Scientist: The starting design is a 63-residue minibinder against D-arabinitol 2-dehydrogenase (ribulose-forming).

Target sequence: MAKTLFNITGRVALITGSARGLGFAMARALGEFGARLALFDMDNTGLQSAAKTLSTDGFEVLTLQGDVTNINDVTKCVKNIINKYNSLDIVVNNAGIVYTTPAEDMSLKEWQHLIDVNLTGVFLVSQAAGRQMIKQKSGNIINIASMSGIIANFPQPQCSYNASKAGVISLTKSLASEWAHHNIRVNSISPGYMNTELAATVAKKLGYTQQWHSLTPMNRSGEPHELAGLVIYLASDASSFVTGSNILIDGGYTVR

Starting binder: SKEEEEEDLQEIYDLADKYLASGGEDDELGDKVIEMLKKFARKYPDSKLLFSSNNNVPFYEII

Co-folded model of the target and the binder:
Amino acid sequence: MAKTLFNITGRVALITGSARGLGFAMARALGEFGARLALFDMDNTGLQSAAKTLSTDGFEVLTLQGDVTNINDVTKCVKNIINKYNSLDIVVNNAGIVYTTPAEDMSLKEWQHLIDVNLTGVFLVSQAAGRQMIKQKSGNIINIASMSGIIANFPQPQCSYNASKAGVISLTKSLASEWAHHNIRVNSISPGYMNTELAATVAKKLGYTQQWHSLTPMNRSGEPHELAGLVIYLASDASSFVTGSNILIDGGYTVR
Amino acid sequence: SKEEEEEDLQEIYDLADKYLASGGEDDELGDKVIEMLKKFARKYPDSKLLFSSNNNVPFYEII
Repeated sequence: MAKTLFNITGRVALITGSARGLGFAMARALGEFGARLALFDMDNTGLQSAAKTLSTDGFEVLTLQGDVTNINDVTKCVKNIINKYNSLDIVVNNAGIVYTTPAEDMSLKEWQHLIDVNLTGVFLVSQAAGRQMIKQKSGNIINIASMSGIIANFPQPQCSYNASKAGVISLTKSLASEWAHHNIRVNSISPGYMNTELAATVAKKLGYTQQWHSLTPMNRSGEPHELAGLVIYLASDASSFVTGSNILIDGGYTVR
Repeated sequence: SKEEEEEDLQEIYDLADKYLASGGEDDELGDKVIEMLKKFARKYPDSKLLFSSNNNVPFYEII
């Protein structure tokens, strides 16, 4: 009984920011559990490489190049998913950026760009997918927030990122409340520091990694594959009574 | 071109993967990743791709 609750075979999953990093890792996890995949990213070369890897592993993959901040790209994305797969069951809103500019030096353009991607983009994708899910009377939206939506980071300044991720946590609650009667669940995952390719390399070379780990009770960064269990839990019937929740996966960073 | 920018970026990511696979112990490889990022930023000063993935590290401080 409990094992069948995690079955997502045949469900259609859209993952934004899925050319690499956490988005790719979550897409792979969903595919391993039988989901049909739609990968959305503005980096077309990275997207095609990711799709080739997943197709070689036997997964069904649709690629959609576009920008989460462009409502036409987002609308076309959902339309193309429905044309190919005839449903949209799971959305992982993972696309995001970060600026580490001190607050007094951050331009309005920098601030606005980050808000556009990390918050507005989540809303636009959720709105387009939600319209389809309302027709279906079923859906699961998983928003990738951050522990930074709950705490202030140390030592790097990143106030725009933190504000945007707090906004995602709040948006998650609002959409969960509004859409529950349509049989749509909306939850967020708040990772701590994760070992993604380029980000982990830069952090280590700049000396941030040691400080981050010392503030993390588990004394390490998470690996992208460690998100697999949580994303499958939230995408499946195993979490049927979970909506509006923000779930930390941060190695204990936020408990001290 | 856009394709050239994406390919240059993919090369950097591939090298960063090799650095992490070494356990982050190959200082020469890590230094090469940083150097390639600096060259990328000079070649593509308006690039949205460097900031468009789920990167939450202070790239901006080195670029």

How does it sit?

Colleague: All structures and binding outcomes here are predictions, so experiments might disagree. Two binder helices lie against the target helix spanning Glu197 to Lys205, and the first also reaches target Arg20 and Asp43 to Thr45. The binder's long terminal loop runs past target Met42, Ile97, Tyr99 and Tyr208. Each mutant is compared with the incumbent, the best design so far.

Scientist: Binder Gly30, in the second helix, grazes target Lys205, and loop residue Leu50 grazes target Leu198. Would G30Y/L50W be worth keeping?

Colleague: No, predicted binding declines sharply. No reliable pose emerges; perhaps one or both bulky rings cannot fit.

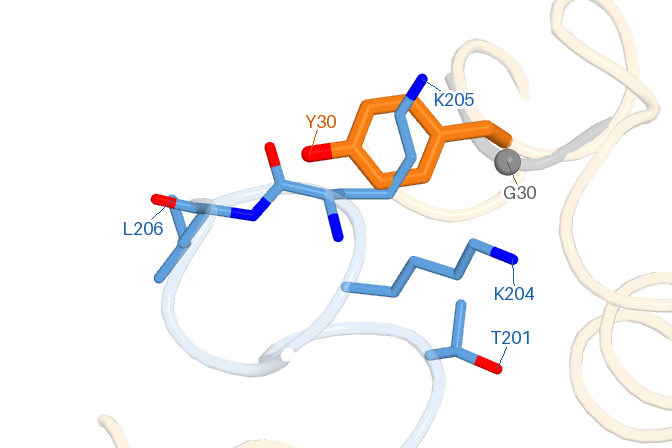
G30Y laid onto the earlier pose, with the old residue gray, the new orange, and target residues including Thr201 and Lys205 blue. Each close-up shows one of several predicted models, with close polar atoms joined by dashes; the text goes by what most predictions agree on, which may be fewer bonds.

Scientist: In the binder's loop, Phe51 rests against target Ile97 and Tyr99, and Glu61 hydrogen-bonds to target Tyr208. Does F51Y/E61L favor or disfavor complex formation?

Colleague: Neither, as modelled, so the incumbent stays. Tyr51 keeps the same partners, and Leu61 replaces the bond with packing, which may compensate. Binder Phe59 loses target Leu198 and Val202.

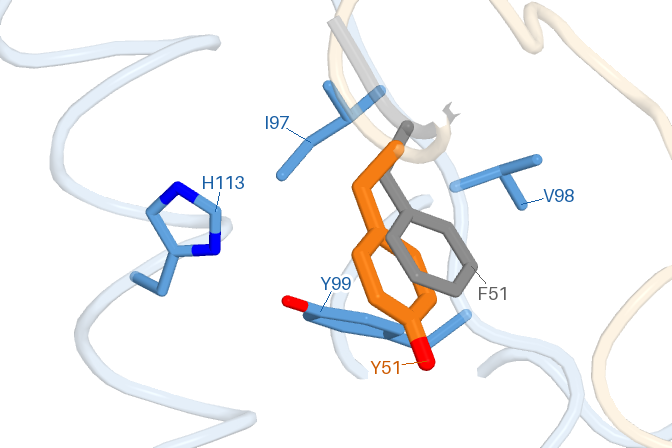
F51Y beside target Ile97, Val98 and Tyr99.

Scientist: Binder Glu7, in the first helix, skims target Thr45, while loop residue Tyr60 lies against target Tyr99 and Glu110. Characterize the outcome of E7M/Y60F.

Colleague: Essentially unchanged predicted binding, so neither edit is kept. Met7 remains peripheral, and Phe60 shifts to target Thr100, Pro102 and Pro157, apparently an even trade.

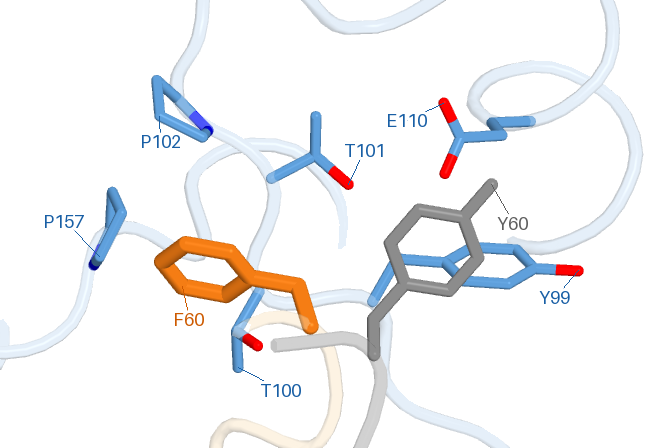
Y60F among target Tyr99, Thr100, Pro102, Glu110 and Pro157.

Scientist: Binder Leu20, in the first helix, contacts target Glu197 and Ala200. Is L20K/F51Y, which repeats the edit beside target Ile97 and Tyr99, likely to hurt?

Colleague: No, it is predicted to help, and becomes the incumbent. Lys20 forms a salt bridge with target Glu223 and bonds to the backbone of target Asn195, while Tyr51 gains a backbone bond with target Val98. A long, positive side chain plausibly suits that acidic patch, though neither edit is tested alone.

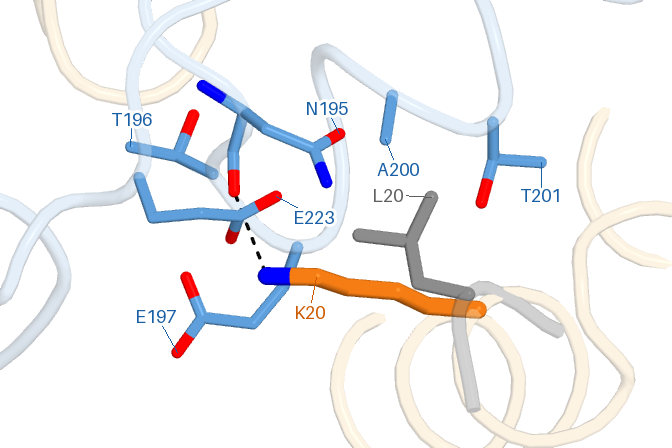
L20K near target Asn195, Glu197 and Glu223.

Scientist: K20Y/F59Y replaces that lysine and binder loop residue Phe59, which contacts target Thr100, Leu198 and Val202. Gain or loss?

Colleague: A predicted loss. Tyr20 hydrogen-bonds to target Glu223 but cannot pair charges with it, and Tyr59 hardly reaches the target. Either change could be responsible.

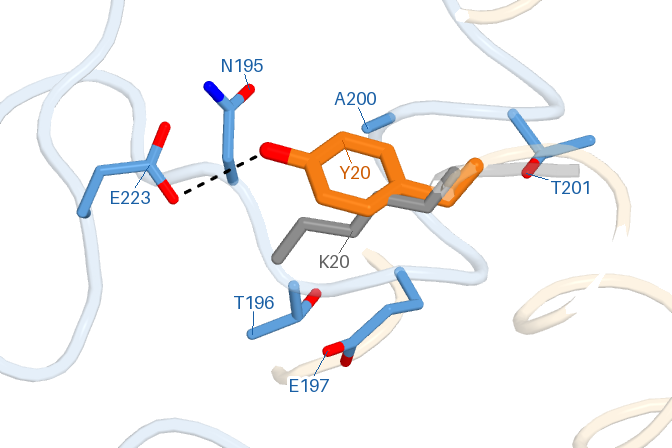
K20Y near target Asn195, Ala200 and Glu223.

Scientist: Binder Glu6, in the first helix, hydrogen-bonds to target Asn44 and Thr45. Loop residue Asn54 bonds to the backbone of target Arg20 and Leu22. Is E6P/N54D worth adopting?

Colleague: No, computed binding declines. Those bonds vanish, Pro6 makes little contact, and Asp54 sits against target Thr196, near target Glu197. Lost hydrogen bonds and repulsion between acids are both plausible causes.

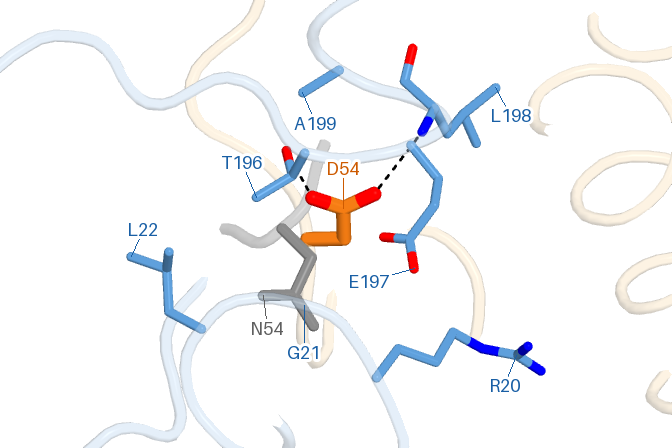
N54D with target Arg20, Leu22, Thr196 and Glu197.

Scientist: Binder Asp17, in the first helix, meets the like-charged target Glu197, while binder Gly30 skims target Thr201 and Lys205. Is complex formation favored by D17R/G30S?

Colleague: It is predicted to be about unaffected, so the incumbent stands. Arg17 makes a salt bridge with target Glu197, but binder Glu25 loses one with target Lys204, possibly offsetting it.

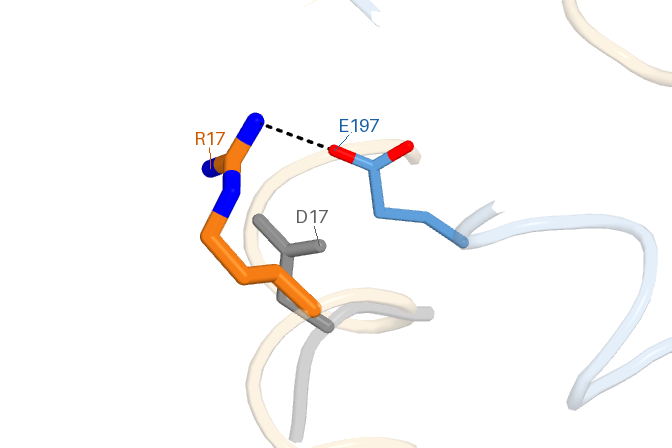
D17R beside target Glu197.

Scientist: Binder Tyr13, in the first helix, lies against target Arg20 and Leu198. In the loop, Val57 meets target Ala199 and Val202, and Asn54 bonds to the target backbone. How does Y13L/N54I/V57L fare?

Colleague: Predicted binding is impaired. Both leucines keep their predecessors' partners, but Ile54 merely rests on target Leu198. Losing the amide's hydrogen bonds would fit both replacements at position 54, although neither is isolated.

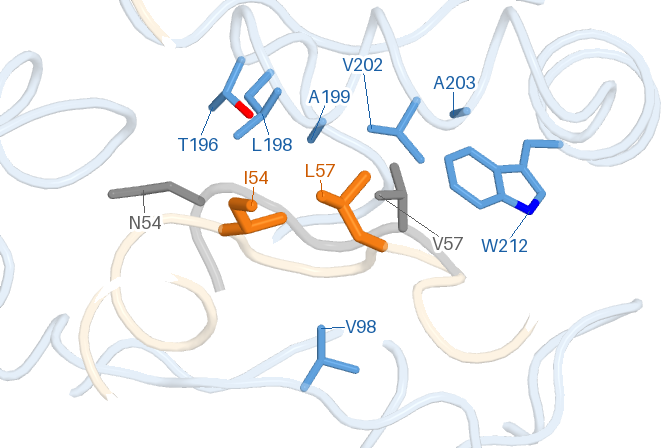
V57L and N54I near target Leu198, Ala199 and Val202.

Scientist: Binder Gln10, in the first helix, hydrogen-bonds to target Arg20, and loop residue Ser52 brushes target Gly96 and Ile97. Is Q10D/S52N likely to hurt?

Colleague: Yes, it is expected to. Asp10 gains a salt bridge with target Arg20 and Asn52 stays marginal, so the contacts don't explain the decline.

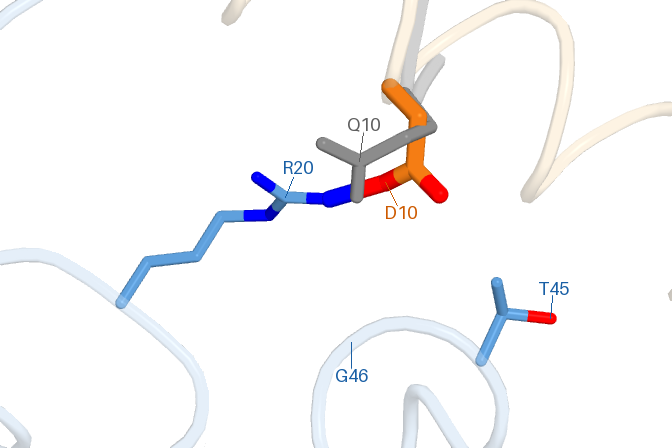
Q10D with target Arg20, Thr45 and Gly46.

Scientist: Binder Asp17 faces target Glu197, and loop residue Pro58 nestles against target Thr100, Tyr208 and Trp212. Is D17Y/P58S a gain or a loss?

Colleague: A loss, by prediction. Tyr17 still touches target Glu197, while Ser58 bonds to the backbone of target Val98 and leaves Tyr208 and Trp212. Giving up those aromatic contacts may outweigh the new bond.

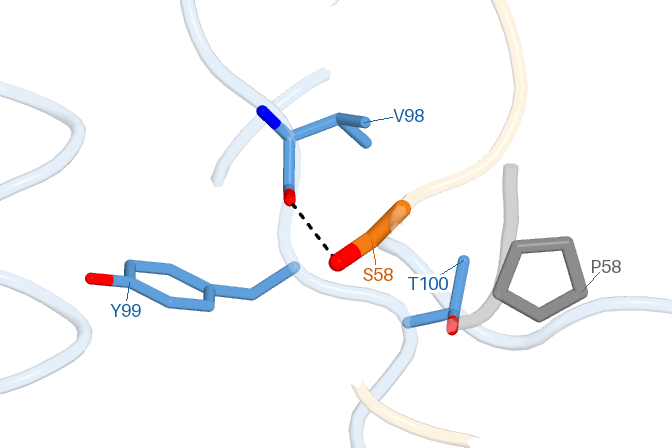
P58S by target Val98, Tyr99 and Thr100, with the old binder laid onto the new pose.

Scientist: In the binder's loop, Asn56 lightly touches target residues including Val98 and Trp212, while Tyr60 contacts target Thr100 to Pro102 and bonds to Asp105. Would N56G/Y60N be worth keeping?

Colleague: Not especially; modelled binding barely changes. Gly56 stays marginal, and Asn60 bonds to target Thr100 and Thr101, perhaps only replacing what the tyrosine offers.

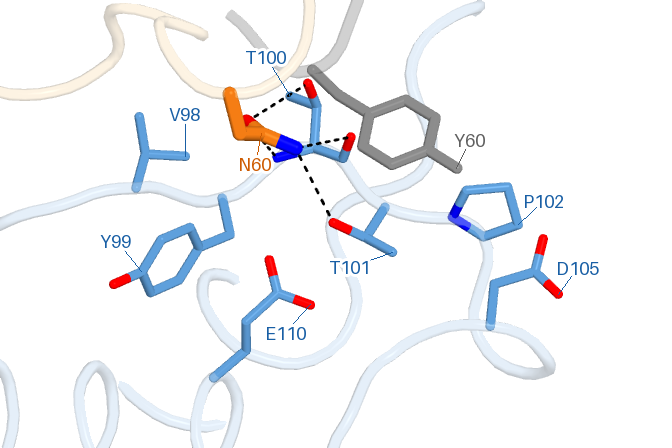
Y60N beside target Thr100, Thr101, Pro102 and Asp105.

Scientist: Binder Ser52 grazes target Gly96 and Ile97, and binder Val57 sits on target Ala199 and Val202. Does S52K/V57F favor or disfavor the complex?

Colleague: The prediction is that it disfavors it. Neither larger residue finds new partners, and binder Asn54 loses its bond to target Arg20. That bond also disappears in neutral mutants, so the cause is unclear.

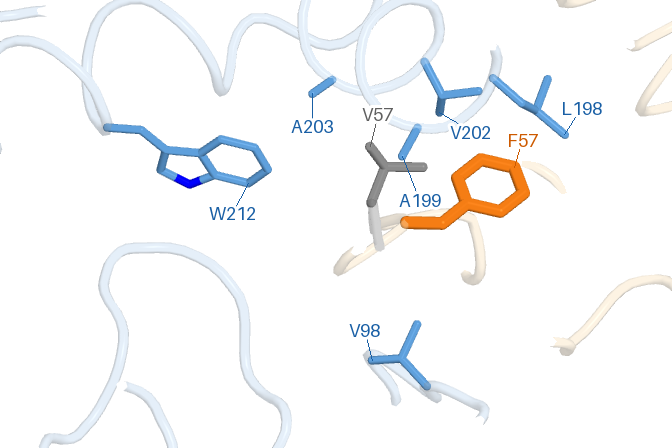
V57F among target Ala199, Val202 and Trp212.

Scientist: In the binder's loop, Tyr51 lies along target Ile97 to Tyr99, and Asn55 touches target Leu198. Characterize the outcome of Y51V/N55Y.

Colleague: Little change in predicted binding, and the incumbent remains. Val51 retains only target Ile97, and Tyr55 just brushes target Val98. The contacts don't show why these losses are tolerated.

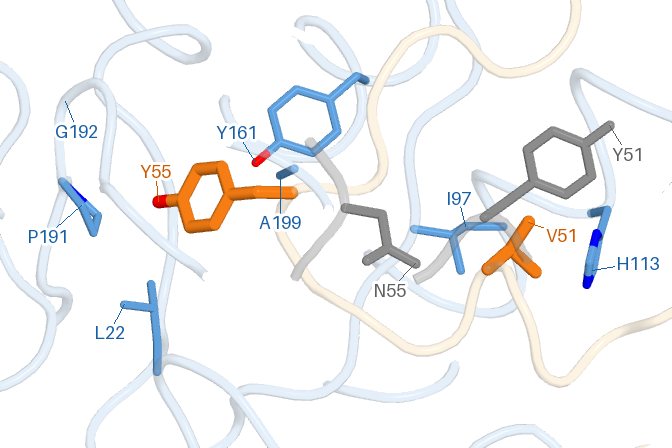
Y51V and N55Y with target residues including Ile97, Tyr161 and Ala199.

Scientist: On the binder's helices, Tyr19 rests on target Thr201 and Leu37 on target Leu198. Between them, binder Gly23 skims target Lys204. Is Y19S/G23E/L37D likely to hurt?

Colleague: Yes, the predicted damage is large, with no dependable pose. Putting a charge at a hydrophobic contact like position 37 could disrupt folding or docking, but any of the edits may contribute.

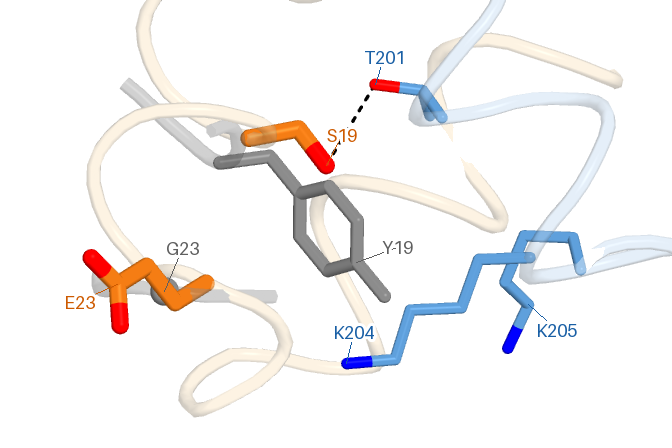
Y19S and G23E near target Thr201, Lys204 and Lys205.

Scientist: Binder Asp17 still adjoins target Glu197, and the backbone of Gly24, in the binder's connecting loop, bonds to target Lys204. Is D17K/G24F a gain or a loss?

Colleague: A predicted gain, making it the incumbent. Phe24 lies against target Ala200 and Lys204, and Lys17 touches target Glu197 without the like-charge conflict. Other mutants remove that conflict without improving, so the ring's packing may matter, though the pair shares the credit.

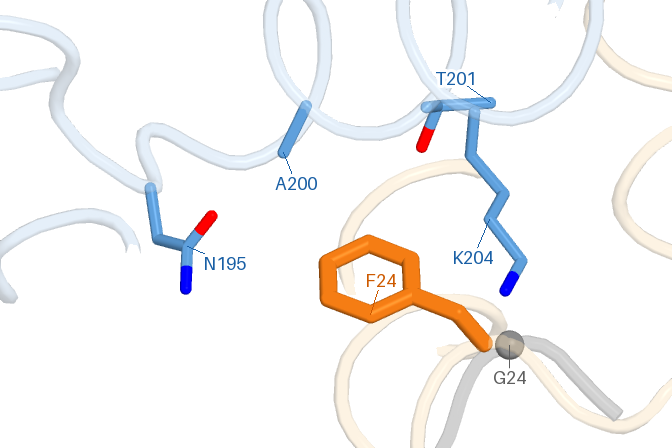
G24F beside target Ala200 and Lys204.

Scientist: Binder Leu9, in the first helix, scarcely reaches target Arg20 and Asp43. In the loop, Lys48 touches target Met42, and Val57 target Ala199 and Val202. Is complex formation favored by L9Y/K48E/V57Y?

Colleague: Favored, as computed, and all three carry forward. Tyr9 packs against target Arg20 and Leu198, and Glu48 adds a hydrogen bond to target His113. Tyr57 reaches target Val98, Tyr193 and Trp212 and bonds to target Gln156 and Gln158. Its hydroxyl may supply what leucine and phenylalanine lack there, although the accompanying edits differ.

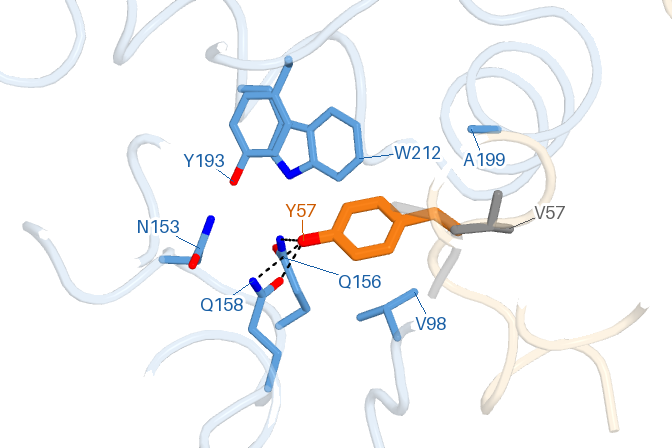
V57Y among target Gln156, Gln158, Tyr193 and Trp212.

Scientist: Binder Asn55 now touches target Arg20 and makes backbone bonds with target Leu198 and Ala199, while binder Tyr60 covers target Thr100 to Pro102. How would you characterize N55S/Y60Q?

Colleague: Improved predicted binding, so both are kept. Ser55 retains target Arg20 and Ala199, and Gln60 bonds to both the backbone and side chain of target Thr100. Binder Ile12 and Leu37 regain target Leu198. Since Asn60 makes similar bonds in a neutral mutant, the benefit may lie in how the whole binder settles.

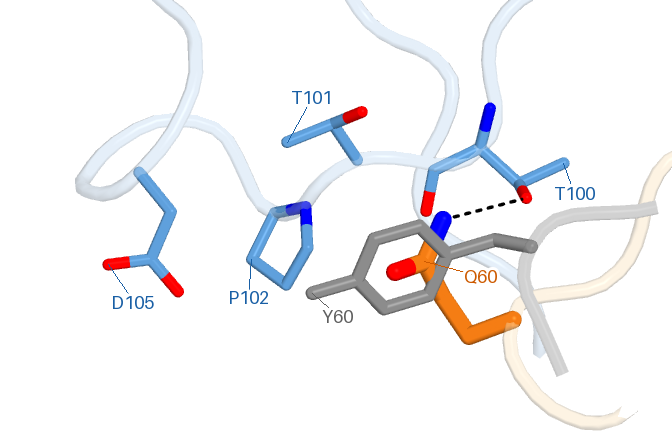
Y60Q beside target Thr100, Thr101 and Pro102.

Scientist: Which design is best overall?

Colleague: This incumbent, carrying L9Y/D17K/L20K/G24F/K48E/F51Y/N55S/V57Y/Y60Q. It is predicted to bind far better than the start, with a confidently modelled interface.

Final binder: SKEEEEEDYQEIYDLAKKYKASGFEDDELGDKVIEMLKKFARKYPDSELLYSSNSNYPFQEII

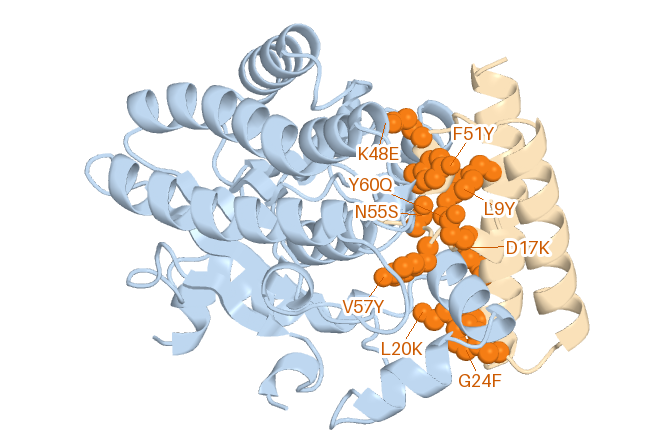
The final complex, with the target pale blue, the binder pale orange, and side chains that differ from the start as orange spheres.

Scientist: What does this target want from a binder?

Colleague: The predictions favor hydrophobic and aromatic cover along target Leu198 to Trp212, supplied by binder Tyr9, Tyr13, Tyr19, Phe24, Ile34, Leu37 and Phe59. Near the acidic target Glu197 and Glu223, they favor lysines at binder positions 17 and 20.

They also favor well-placed hydrogen bonds: binder Glu6 to target Asn44 and Thr45, Gln10 to target Arg20, Glu48 to target His113, Asn54 to the target backbone around Arg20, Tyr57 to target Gln156 and Gln158, and Gln60 to target Thr100. Binder position 51 seems more tolerant.

They argue against replacing binder Asn54 or Pro58, putting an acid at position 37, or adding bulky rings at 30 and 50 together, though each warning comes from combined edits. A new salt bridge is no guarantee of better predicted binding.